# Designing a nanobody against a halobacterial PIN domain

The surface this nanobody covers is a patch of β-strands edged by loops and helix ends, where aromatic and aliphatic side chains sit among charged ones. It belongs to a PIN domain-containing protein from Halobacteria.

Target sequence: MVVYLDKESLLARLTTNHRSEQKQAVVDRFFELTGQRAYYVTDAYVVAEVVSAFRSQRGAHEALDLYADIKASDMLVQHGSDPWDEGELSTSPRGVMDAAAEFLAQYPKHDVSLQEAILVLQAKRGDDCLFSFDGPLRSLGRACGVSVYPVTEDVYLGS

Starting nanobody: QVQLVESGGGLVQAGGSLTLSCVASGRTSSIFKVGWFRQAPGKEREFVAAIFTKIDYTNYADSVKGRFTISRDDAKNTVYLQMNSLKPEETAVYYCAAARRPSNNTKTRWYDYWGQGTQVTVSS

Predicted complex (target, then binder):
Amino acid sequence: MVVYLDKESLLARLTTNHRSEQKQAVVDRFFELTGQRAYYVTDAYVVAEVVSAFRSQRGAHEALDLYADIKASDMLVQHGSDPWDEGELSTSPRGVMDAAAEFLAQYPKHDVSLQEAILVLQAKRGDDCLFSFDGPLRSLGRACGVSVYPVTEDVYLGS
Amino acid sequence: QVQLVESGGGLVQAGGSLTLSCVASGRTSSIFKVGWFRQAPGKEREFVAAIFTKIDYTNYADSVKGRFTISRDDAKNTVYLQMNSLKPEETAVYYCAAARRPSNNTKTRWYDYWGQGTQVTVSS
């Protein structure tokens, strides 16, 4: 299986003290159960946001260590263009952003960023999965036919 | 740059079996998935099966599940398609294809490299 990770999920995989103990346990369980049968994918924009947030919270040295950990991992990182969707995304970063903006226009009631739309659009076009705890992002994924993990928000998010 | 060469095609009677091979050469470390497609005369190229190169995951078209098996030998950079209980309507040119990005999508546009194909003829 191919599983796309958002900001929170990527950070939870790489650190043990980022989120609640309940969310961390869900992440650890998912990666344990799928580890031999899945590729884990994220986007360069997600990596940039996670590292920048870590720099603000922990300082430059720890942020660079986090980036090195991402590079040393089996995580697959997209580079702002999506060669897998040549008809719409061609080979330019602008093409990726334009396709994501058109995608968001089809889902005007979903409160997600352009970066989040890029992530979901990539998962949709690959017929792949999304792992996220973010309610709006999970809702967009389900609305456009992406399989979303964990399966239920109520067990993990307490709402 | 990756090159794919299919082999093992031929003539077989209905109900028979055949094993196709796809040997990859070049920058094969960049390949995440190998798939088999087939094209009968006057028809579109259709998905048959795929195997991921670095994880234990396979995918099959519904029409071949239980009869076809895809496997790999990483030491030889070779992917195999074992075809059992072959039917006359499975007469086609079979193509090996490779993708530089993992995806569960079965459409041809998701595959970057293609072999030249091997003819399979199933006689009644």
């Amino acid at each position: 299986m191919v599983v796309y990770l958002d900001k929170e999920s990527l950070l939870a995989r790489l650190t043990t003290n980022h989120r609640s103990e309940q969310k961390q346990a869900v992440v650890d369980r998912f990666f344990e159960l799928t580890g031999q049968r899945a590729y884990y994918v994220t986007d360069a924009y997600v990596v940039a946001e996670v590292v920048s947030a870590f720099r603000s919270q922990r300082g430059a040295h720890e942020a660079l260590d986090l980036y090195a950990d991402i590079k040393a991992s089996d995580m697959l990182v997209q580079h702002g263009s999506d060669p897998w969707d040549e008809g719409e995304l061609s080979t330019s970063p602008r093409g990726v952003m334009d396709a994501a903006a058109e995608f968001l226009a089809q889902y005007p009631k979903h409160d997600v960023s352009l970066q989040e739309a890029i992530l979901v659009l990539q998962a949709k076009r690959g017929d792949d999965c999304l792992f996220s705890f973010d309610g709006p992002l999970r809702s967009l994924g389900r609305a456009c036919g992406v399989s979303v993990y964990p399966v239920t928000e109520d067990v993990y998010l307490g709402s | 740059q990756v090159q794919l060469v299919e082999s093992g095609g031929g003539l077989v009677q209905a109900g028979g079996s055949l094993t196709l091979s796809c040997v990859a050469s070049g920058r094969t470390s960049s390949i995440f998935k190998v798939g088999w497609f087939r094209q009968a005369p006057g028809k579109e190229r259709e998905f048959v099966a795929a195997i991921f190169t670095k994880i234990d995951y396979t995918n099959y078209a519904d029409s071949v599940k239980g009869r076809f098996t895809i496997s790999r030998d990483d030491a030889k950079n070779t992917v195999y398609l074992q075809m059992n209980s072959l039917k006359p309507e499975e007469t086609a040119v079979y193509y090996c294809a490779a993708a530089r990005r993992p995806s569960n999508n079965t459409k041809t546009r998701w595959y970057d490299y293609w072999g030249q194909g091997t003819q399979v003829t199933v006689s009644s």

All structures and binding changes here are computed, and none is confirmed by measurement. Residues are numbered sequentially along each chain, without an antibody numbering scheme. Each variant is built on the running best and compared with it.

## I55Y/P102I

Binder Ile55, in CDR2, rests on target Arg37, Ala38 and Tyr39, while Pro102, in CDR3, lies against target Tyr39 and Leu76. The I55Y/P102I variant should bind less tightly than the starting design. It cannot be placed reliably on the target, so whether added bulk or the loss of proline's rigidity matters remains open.

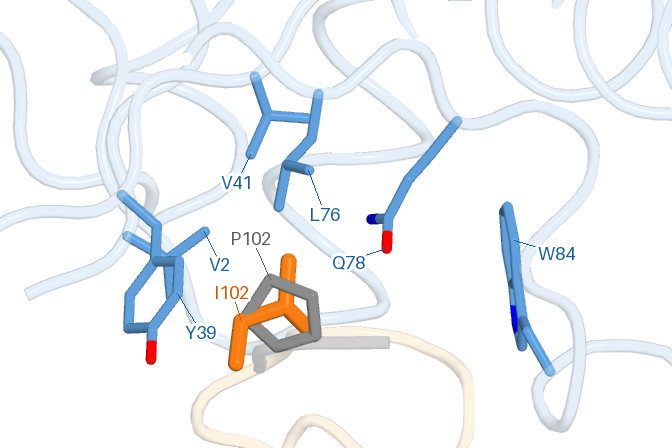
P102I near target Tyr39 and Leu76, with the old side chain gray, the new one orange and target residues blue. These views use one predicted model apiece and draw its polar contacts as dashes; a bond that most other predictions lack is treated as absent in the text.

## I55S/R100M/R101Y

Here Ile55 shrinks and two CDR3 arginines lose their charge. Both arginines touch target Trp84, and Arg101 also meets Gln78 and forms a salt bridge with Asp82. The prediction is strongly affinity-reducing. No dependable pose emerges, though removing positive charge beside an acidic loop is a plausible cost.

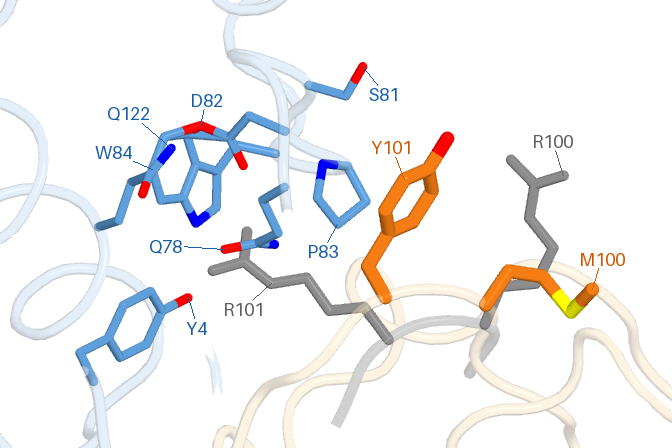
R101Y and R100M near target Gln78, Asp82 and Trp84.

## R109A

Arg109, in CDR3, only grazes target Trp84 and Asp85. The R109A variant gains predicted affinity and becomes the running best. Alanine makes no lasting target contact, so no new interaction explains the gain. Perhaps a long, flexible side chain costs more here than it contributes.

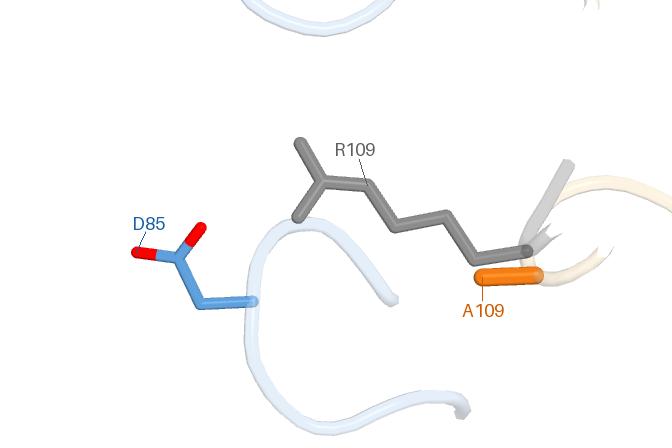
R109A near target Asp85.

## K54L

Lys54, in CDR2, lies against target Tyr39 and hydrogen-bonds to it through its backbone. With K54L, the binder is expected to bind much less tightly. Leucine keeps both contacts, but binder Phe32 loses its backbone hydrogen bond to Tyr39, and Arg101 its salt bridge to target Asp82. A branched, nonpolar side chain may unsettle the neighboring loops.

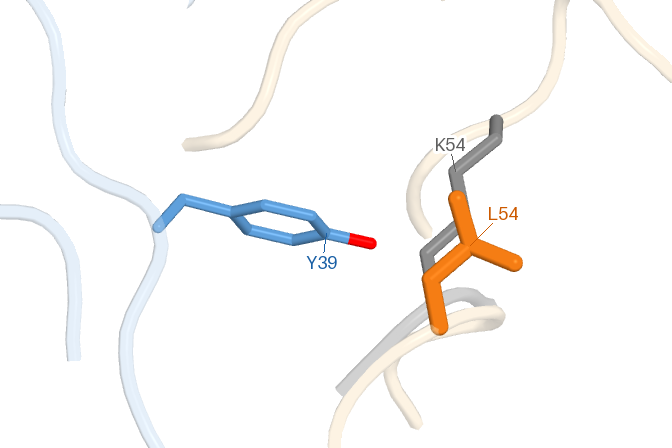
K54L beside target Tyr39.

## K54R

The same lysine on target Tyr39 now becomes arginine. In the model, this form performs on a par with the running best, which keeps Lys54. Both Tyr39 contacts persist, although binder Arg101 loses its bonds to target Ser81 and Asp82, and Asn104 leaves target Asp127. Position 54 seems to suit a long, positive side chain, and the Asp82 salt bridge appears dispensable.

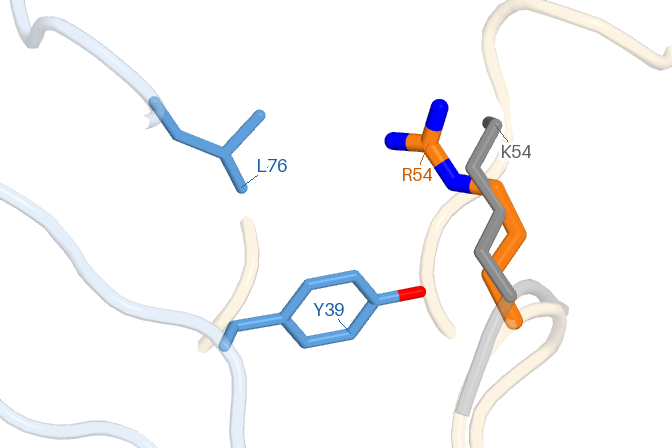
K54R near target Tyr39 and Leu76.

## F32L/W110M

Phe32, in CDR1, sits on target Tyr39 and Leu76, with a backbone hydrogen bond to Tyr39. Trp110, in CDR3, covers target Pro83, Arg125 and Gly126. As a result of F32L/W110M, predicted affinity is gained, and both substitutions carry forward.

Leu32 preserves the phenylalanine's contacts, Met110 merely brushes Arg125, and binder Pro102 now reaches target Val2. Smaller side chains may let the loops settle closer, but neither substitution can be credited alone.

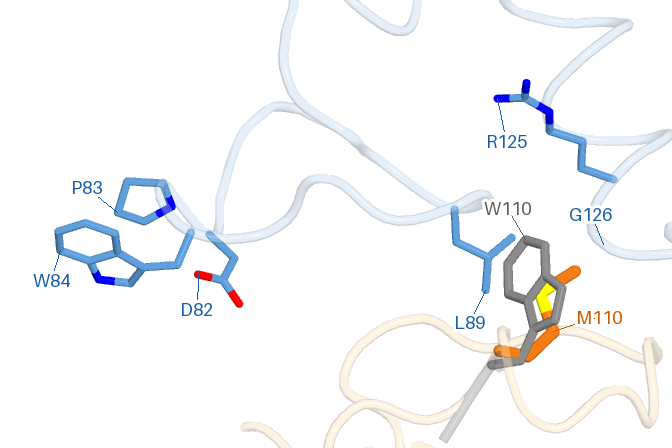
W110M near target Pro83, Trp84, Arg125 and Gly126.

## I55L/A109R

Binder Ile55 spans target Arg37 through Tyr39, while Ala109, with no steady contact, reverts to arginine. This variant should bind less tightly than the running best. Leu55 misses Arg37, and Arg109 only skims target Arg125. Binder Asp56 also loses its backbone bond to target Gln36, and Tyr57 leaves target Met1. CDR2 seems to loosen, and undoing R109A probably contributes too.

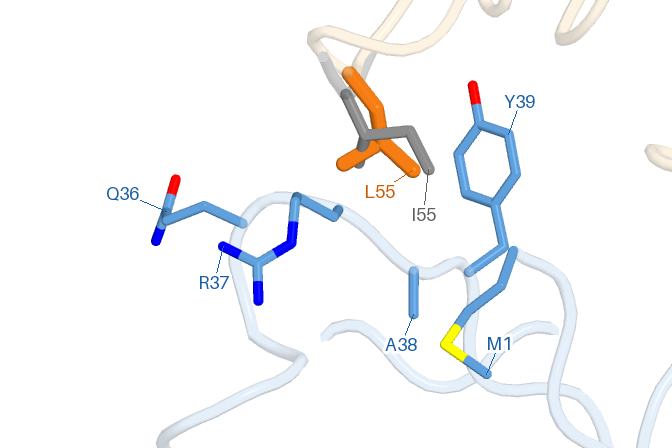
I55L near target Gln36, Arg37, Ala38 and Tyr39.

## L32F/F52I

Binder Leu32, on target Tyr39 and Leu76, returns to phenylalanine, and CDR2's Phe52, on target Val2 and Tyr39, becomes isoleucine. The pair is predicted to be sharply affinity-reducing. Ile52 hardly reaches Val2 and leaves Tyr39, and binder positions 32 and 54 both lose their backbone bonds to that tyrosine. The ring at 52 may brace this cluster, though the reversion could share responsibility.

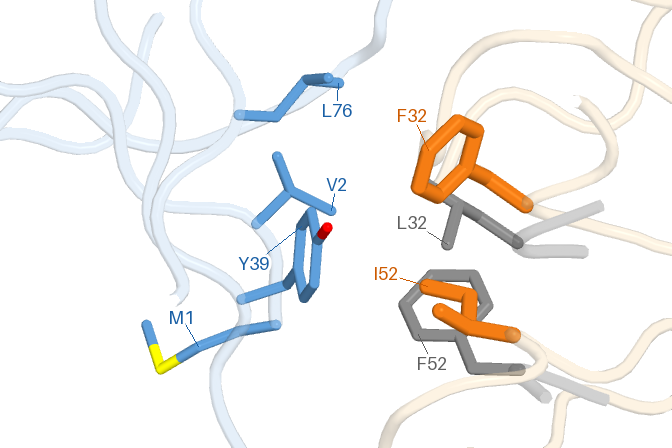
L32F and F52I near target Val2, Tyr39 and Leu76.

## I55K/Y111F/D112G

Binder Ile55 offers only nonpolar contact with target Arg37 through Tyr39, and CDR3's Tyr111 and Asp112 make no steady contact. The variant gains affinity in the prediction, and all three substitutions join the running best.

Lys55 lies along target Gln36 through Tyr39, hydrogen-bonds to the backbones of Gly35 and Ala38, and forms a salt bridge with Asp74. Lysine suits such a spot because its carbon chain can pack while its charged tip reaches oxygens.

Binder Phe111 and Gly112 lightly touch the target's Trp84–Glu86 stretch, where removing an aspartate may ease repulsion. Binder Phe52 adds target Met1, and Arg101 gains hydrogen bonds to target Gln122 and the Asp82 backbone. The three contributions cannot be separated.

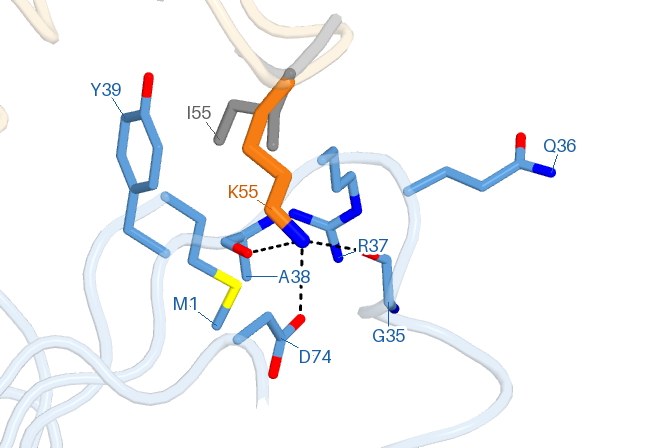
I55K among target Gly35, Ala38, Tyr39 and Asp74.

## R100Q/P102N/F111M

In the binder's CDR3, Arg100 now pairs with target Glu86, Pro102 sits on Val2, Tyr39 and Leu76, and Phe111 grazes Trp84 and Asp85. With these substitutions, the binder is expected to bind far less tightly. Its position is uncertain, but losing a salt bridge and putting a polar residue on a hydrophobic patch could both hurt.

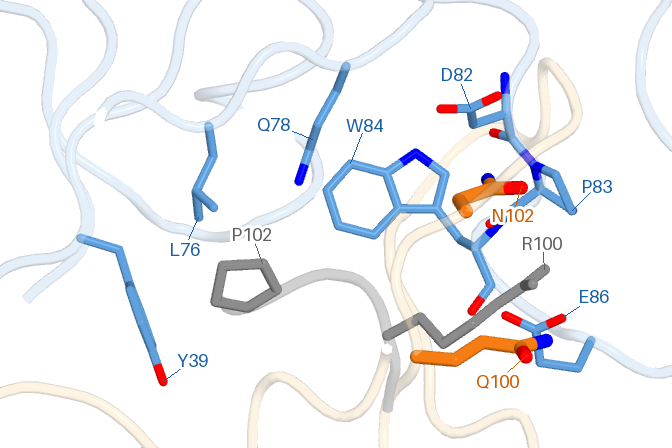
P102N and R100Q laid onto the earlier pose, near target Tyr39, Leu76 and Glu86.

## F52L/D56F/F111L

Binder Phe52 covers target Met1, Val2 and Tyr39, Asp56 bonds backbone to backbone with Gln36, and Phe111 brushes Trp84 and Asp85. Against the target, this form is modelled as much worse than the running best.

Leu52 loses Val2 and Leu111 has no stable contact. Phe56 keeps the backbone bond and adds packing on Gln36, and binder Asn104 gains a bond to the target's Asp127 backbone. These additions apparently cannot compensate, and the missing ring at 52 is again a suspect.

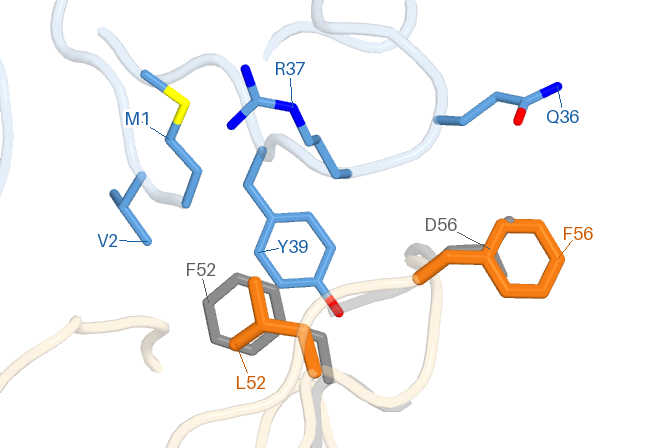
F52L and D56F near target Met1, Val2, Gln36 and Tyr39.

## R101A

Binder Arg101 packs against target Gln78 and Trp84 and hydrogen-bonds to Gln78, Gln122 and the Asp82 backbone. With R101A, predicted affinity is lost. Alanine makes only glancing contact with Gln78 and Pro83. As the sole substitution, it suggests that arginine's reach and hydrogen-bond donors matter here.

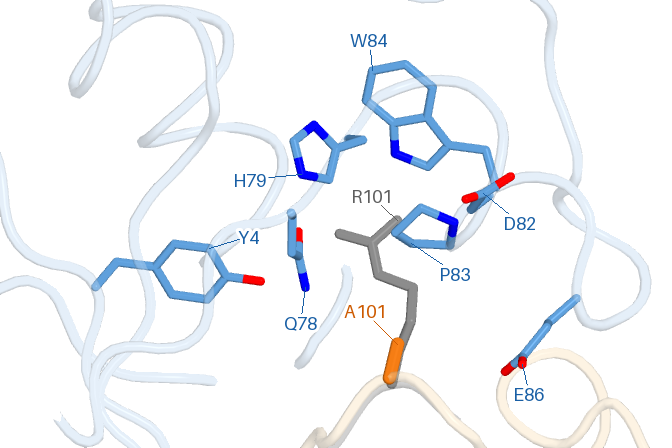
R101A near target Gln78, Asp82, Pro83 and Trp84.

## R101Y/N104V

Binder Arg101 holds that same network, while Asn104 uses its backbone to bond with target Gly126 and Asp128. The variant should bind much less tightly than the running best.

Tyr101 still packs on Gln78 and Trp84, but trades arginine's hydrogen bonds for one to target Tyr4. Val104 keeps the backbone bonds and adds contact with target Asp127, while binder Phe52 leaves target Met1. Tyrosine probably cannot replace the network, and valine may sit poorly beside acidic residues.

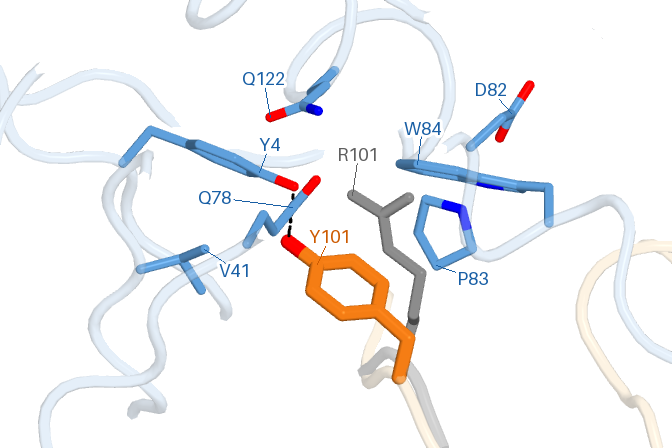
R101Y near target Tyr4, Gln78, Trp84 and Gln122.

## T53Y/D56Q/R101L

Binder Thr53, in CDR2, scarcely touches target Tyr39, Asp56 bonds to the Gln36 backbone, and Arg101 links Gln78, Asp82 and Gln122. The computed verdict is strongly affinity-reducing. There is no trustworthy pose to inspect, though leucine's side chain cannot supply arginine's hydrogen bonds.

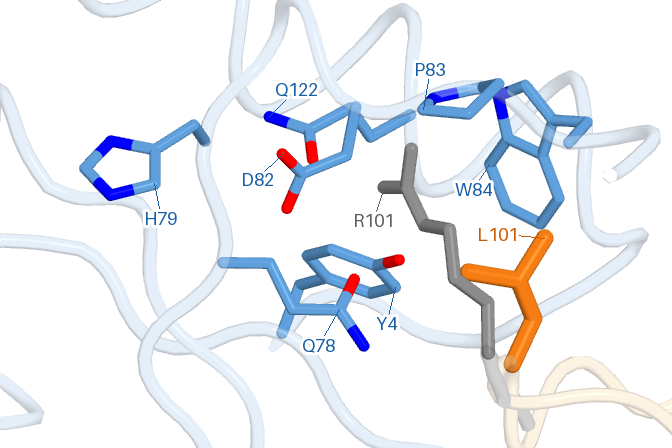
R101L laid onto the earlier pose, near target Gln78, Asp82 and Gln122.

## D56Q/R100K/R101L

The same substitutions at Asp56 and Arg101 now accompany lysine in place of Arg100, the partner of target Glu86. This variant loses a great deal of predicted affinity, and its placement is unresolved. Lysine preserves the charge, so suspicion falls on the two shared substitutions, particularly R101L given the alanine result.

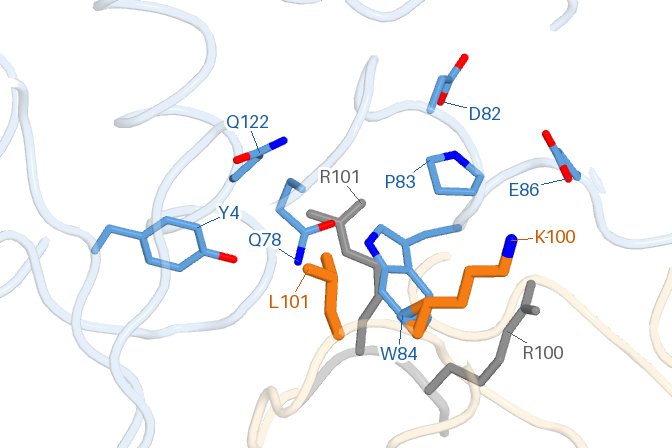
R101L and R100K near target Gln78, Trp84 and Glu86.

## F52Y/Y57F/S103D

Binder Phe52 lies on target Met1, Val2 and Tyr39, Tyr57 on Met1, and Ser103 on Gly126. With F52Y/Y57F/S103D, binding is expected to be far weaker.

Tyr52 retains only Tyr39, Phe57 just skims Met1 and Arg37, and Asp103 stays on Gly126. Binder Leu32 and Lys54 lose their backbone bonds to Tyr39, Lys54 also loses its packing there, and Arg101 approaches the like-charged target Arg125. The added hydroxyl may disrupt the hydrophobic cluster, and Asp103 could be repelled by target Asp128.

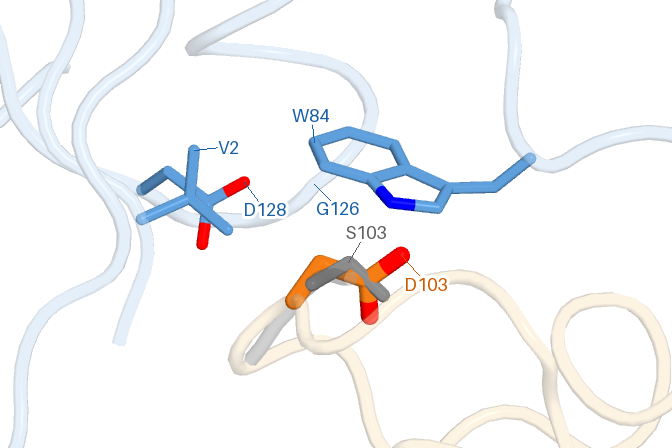
S103D near target Gly126 and Asp128.

## T53R

Binder Thr53 has only marginal contact with target Tyr39. The T53R form is predicted to perform much worse than the running best. Arg53 gains a backbone bond to Tyr39, but binder Leu32 loses its own, and Lys55 loses its salt bridge to target Asp74. The small threonine may help shape CDR2 so that its neighbors can engage.

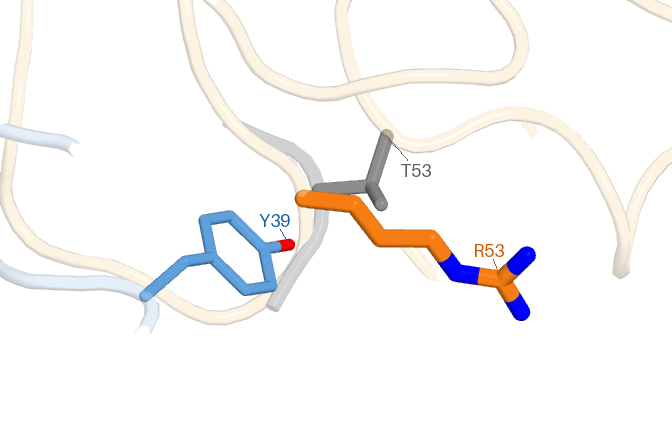
T53R beside target Tyr39.

## L32D/T53N/G112W

Binder Leu32 rests on target Tyr39 and Leu76, Thr53 grazes Tyr39, and Gly112 brushes Asp85 and Glu86. As a result of these substitutions, much predicted affinity is lost. The model gives no clear arrangement. A charge on the hydrophobic patch, an altered CDR2 shape or tryptophan's bulk could each contribute.

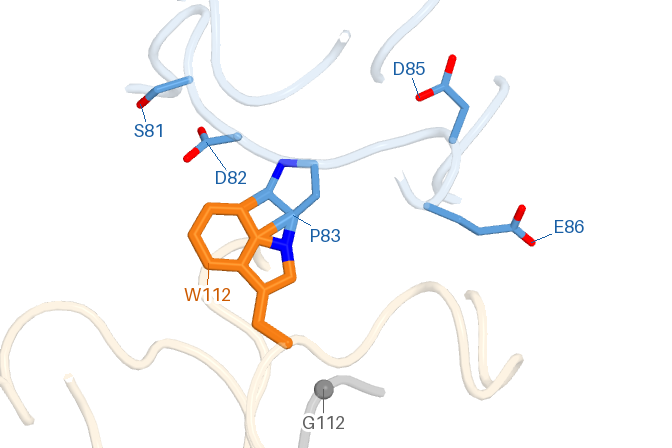
G112W near target Pro83, Asp85 and Glu86.

## The final design and what this target wants

The overall best carries F32L, I55K, R109A, W110M, Y111F and D112G. It is predicted to bind far better than the start, with a confidently modelled interface.

Final sequence: QVQLVESGGGLVQAGGSLTLSCVASGRTSSILKVGWFRQAPGKEREFVAAIFTKKDYTNYADSVKGRFTISRDDAKNTVYLQMNSLKPEETAVYYCAAARRPSNNTKTAMFGYWGQGTQVTVSS

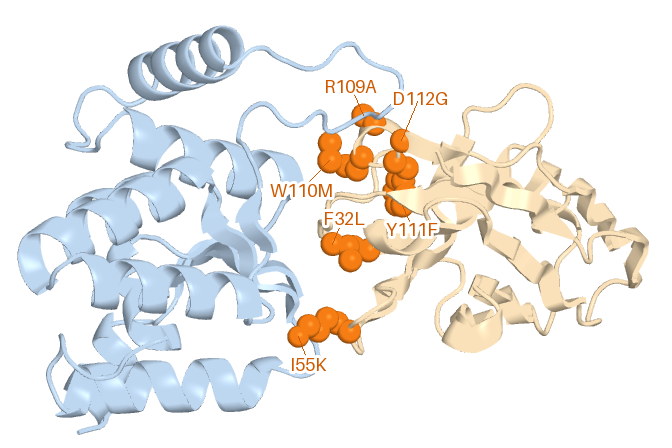
The final complex, with the target pale blue, the binder pale orange and side chains that differ from the start as orange spheres.

The predictions favor a close, nonpolar fit around target Val2, Tyr39 and Leu76, supplied by binder Leu32, Phe52 and Pro102. Backbone hydrogen bonds from binder positions 32 and 54 to Tyr39 complete this center, supported by a small threonine at 53 and lysine or arginine at 54.

Around it, the models favor long, positive side chains on the binder: Lys55 for target Asp74 and nearby backbone oxygens, Arg100 for Glu86, and Arg101 for Gln78, Gln122 and the Asp82 backbone. Binder Asp56, Asn104 and Asn105 secure the edges, largely through backbone bonds to target Gln36 and the Arg125–Asp128 stretch. Later in CDR3, alanine at 109 is preferred to arginine, and Met110, Phe111 and Gly112 suit the design in combination.

The clearest things to avoid, by prediction, are arginine at 53, leucine at 54 and the removal of Arg101. Every variant replacing Phe52 or Pro102 also fares worse, though always alongside other substitutions.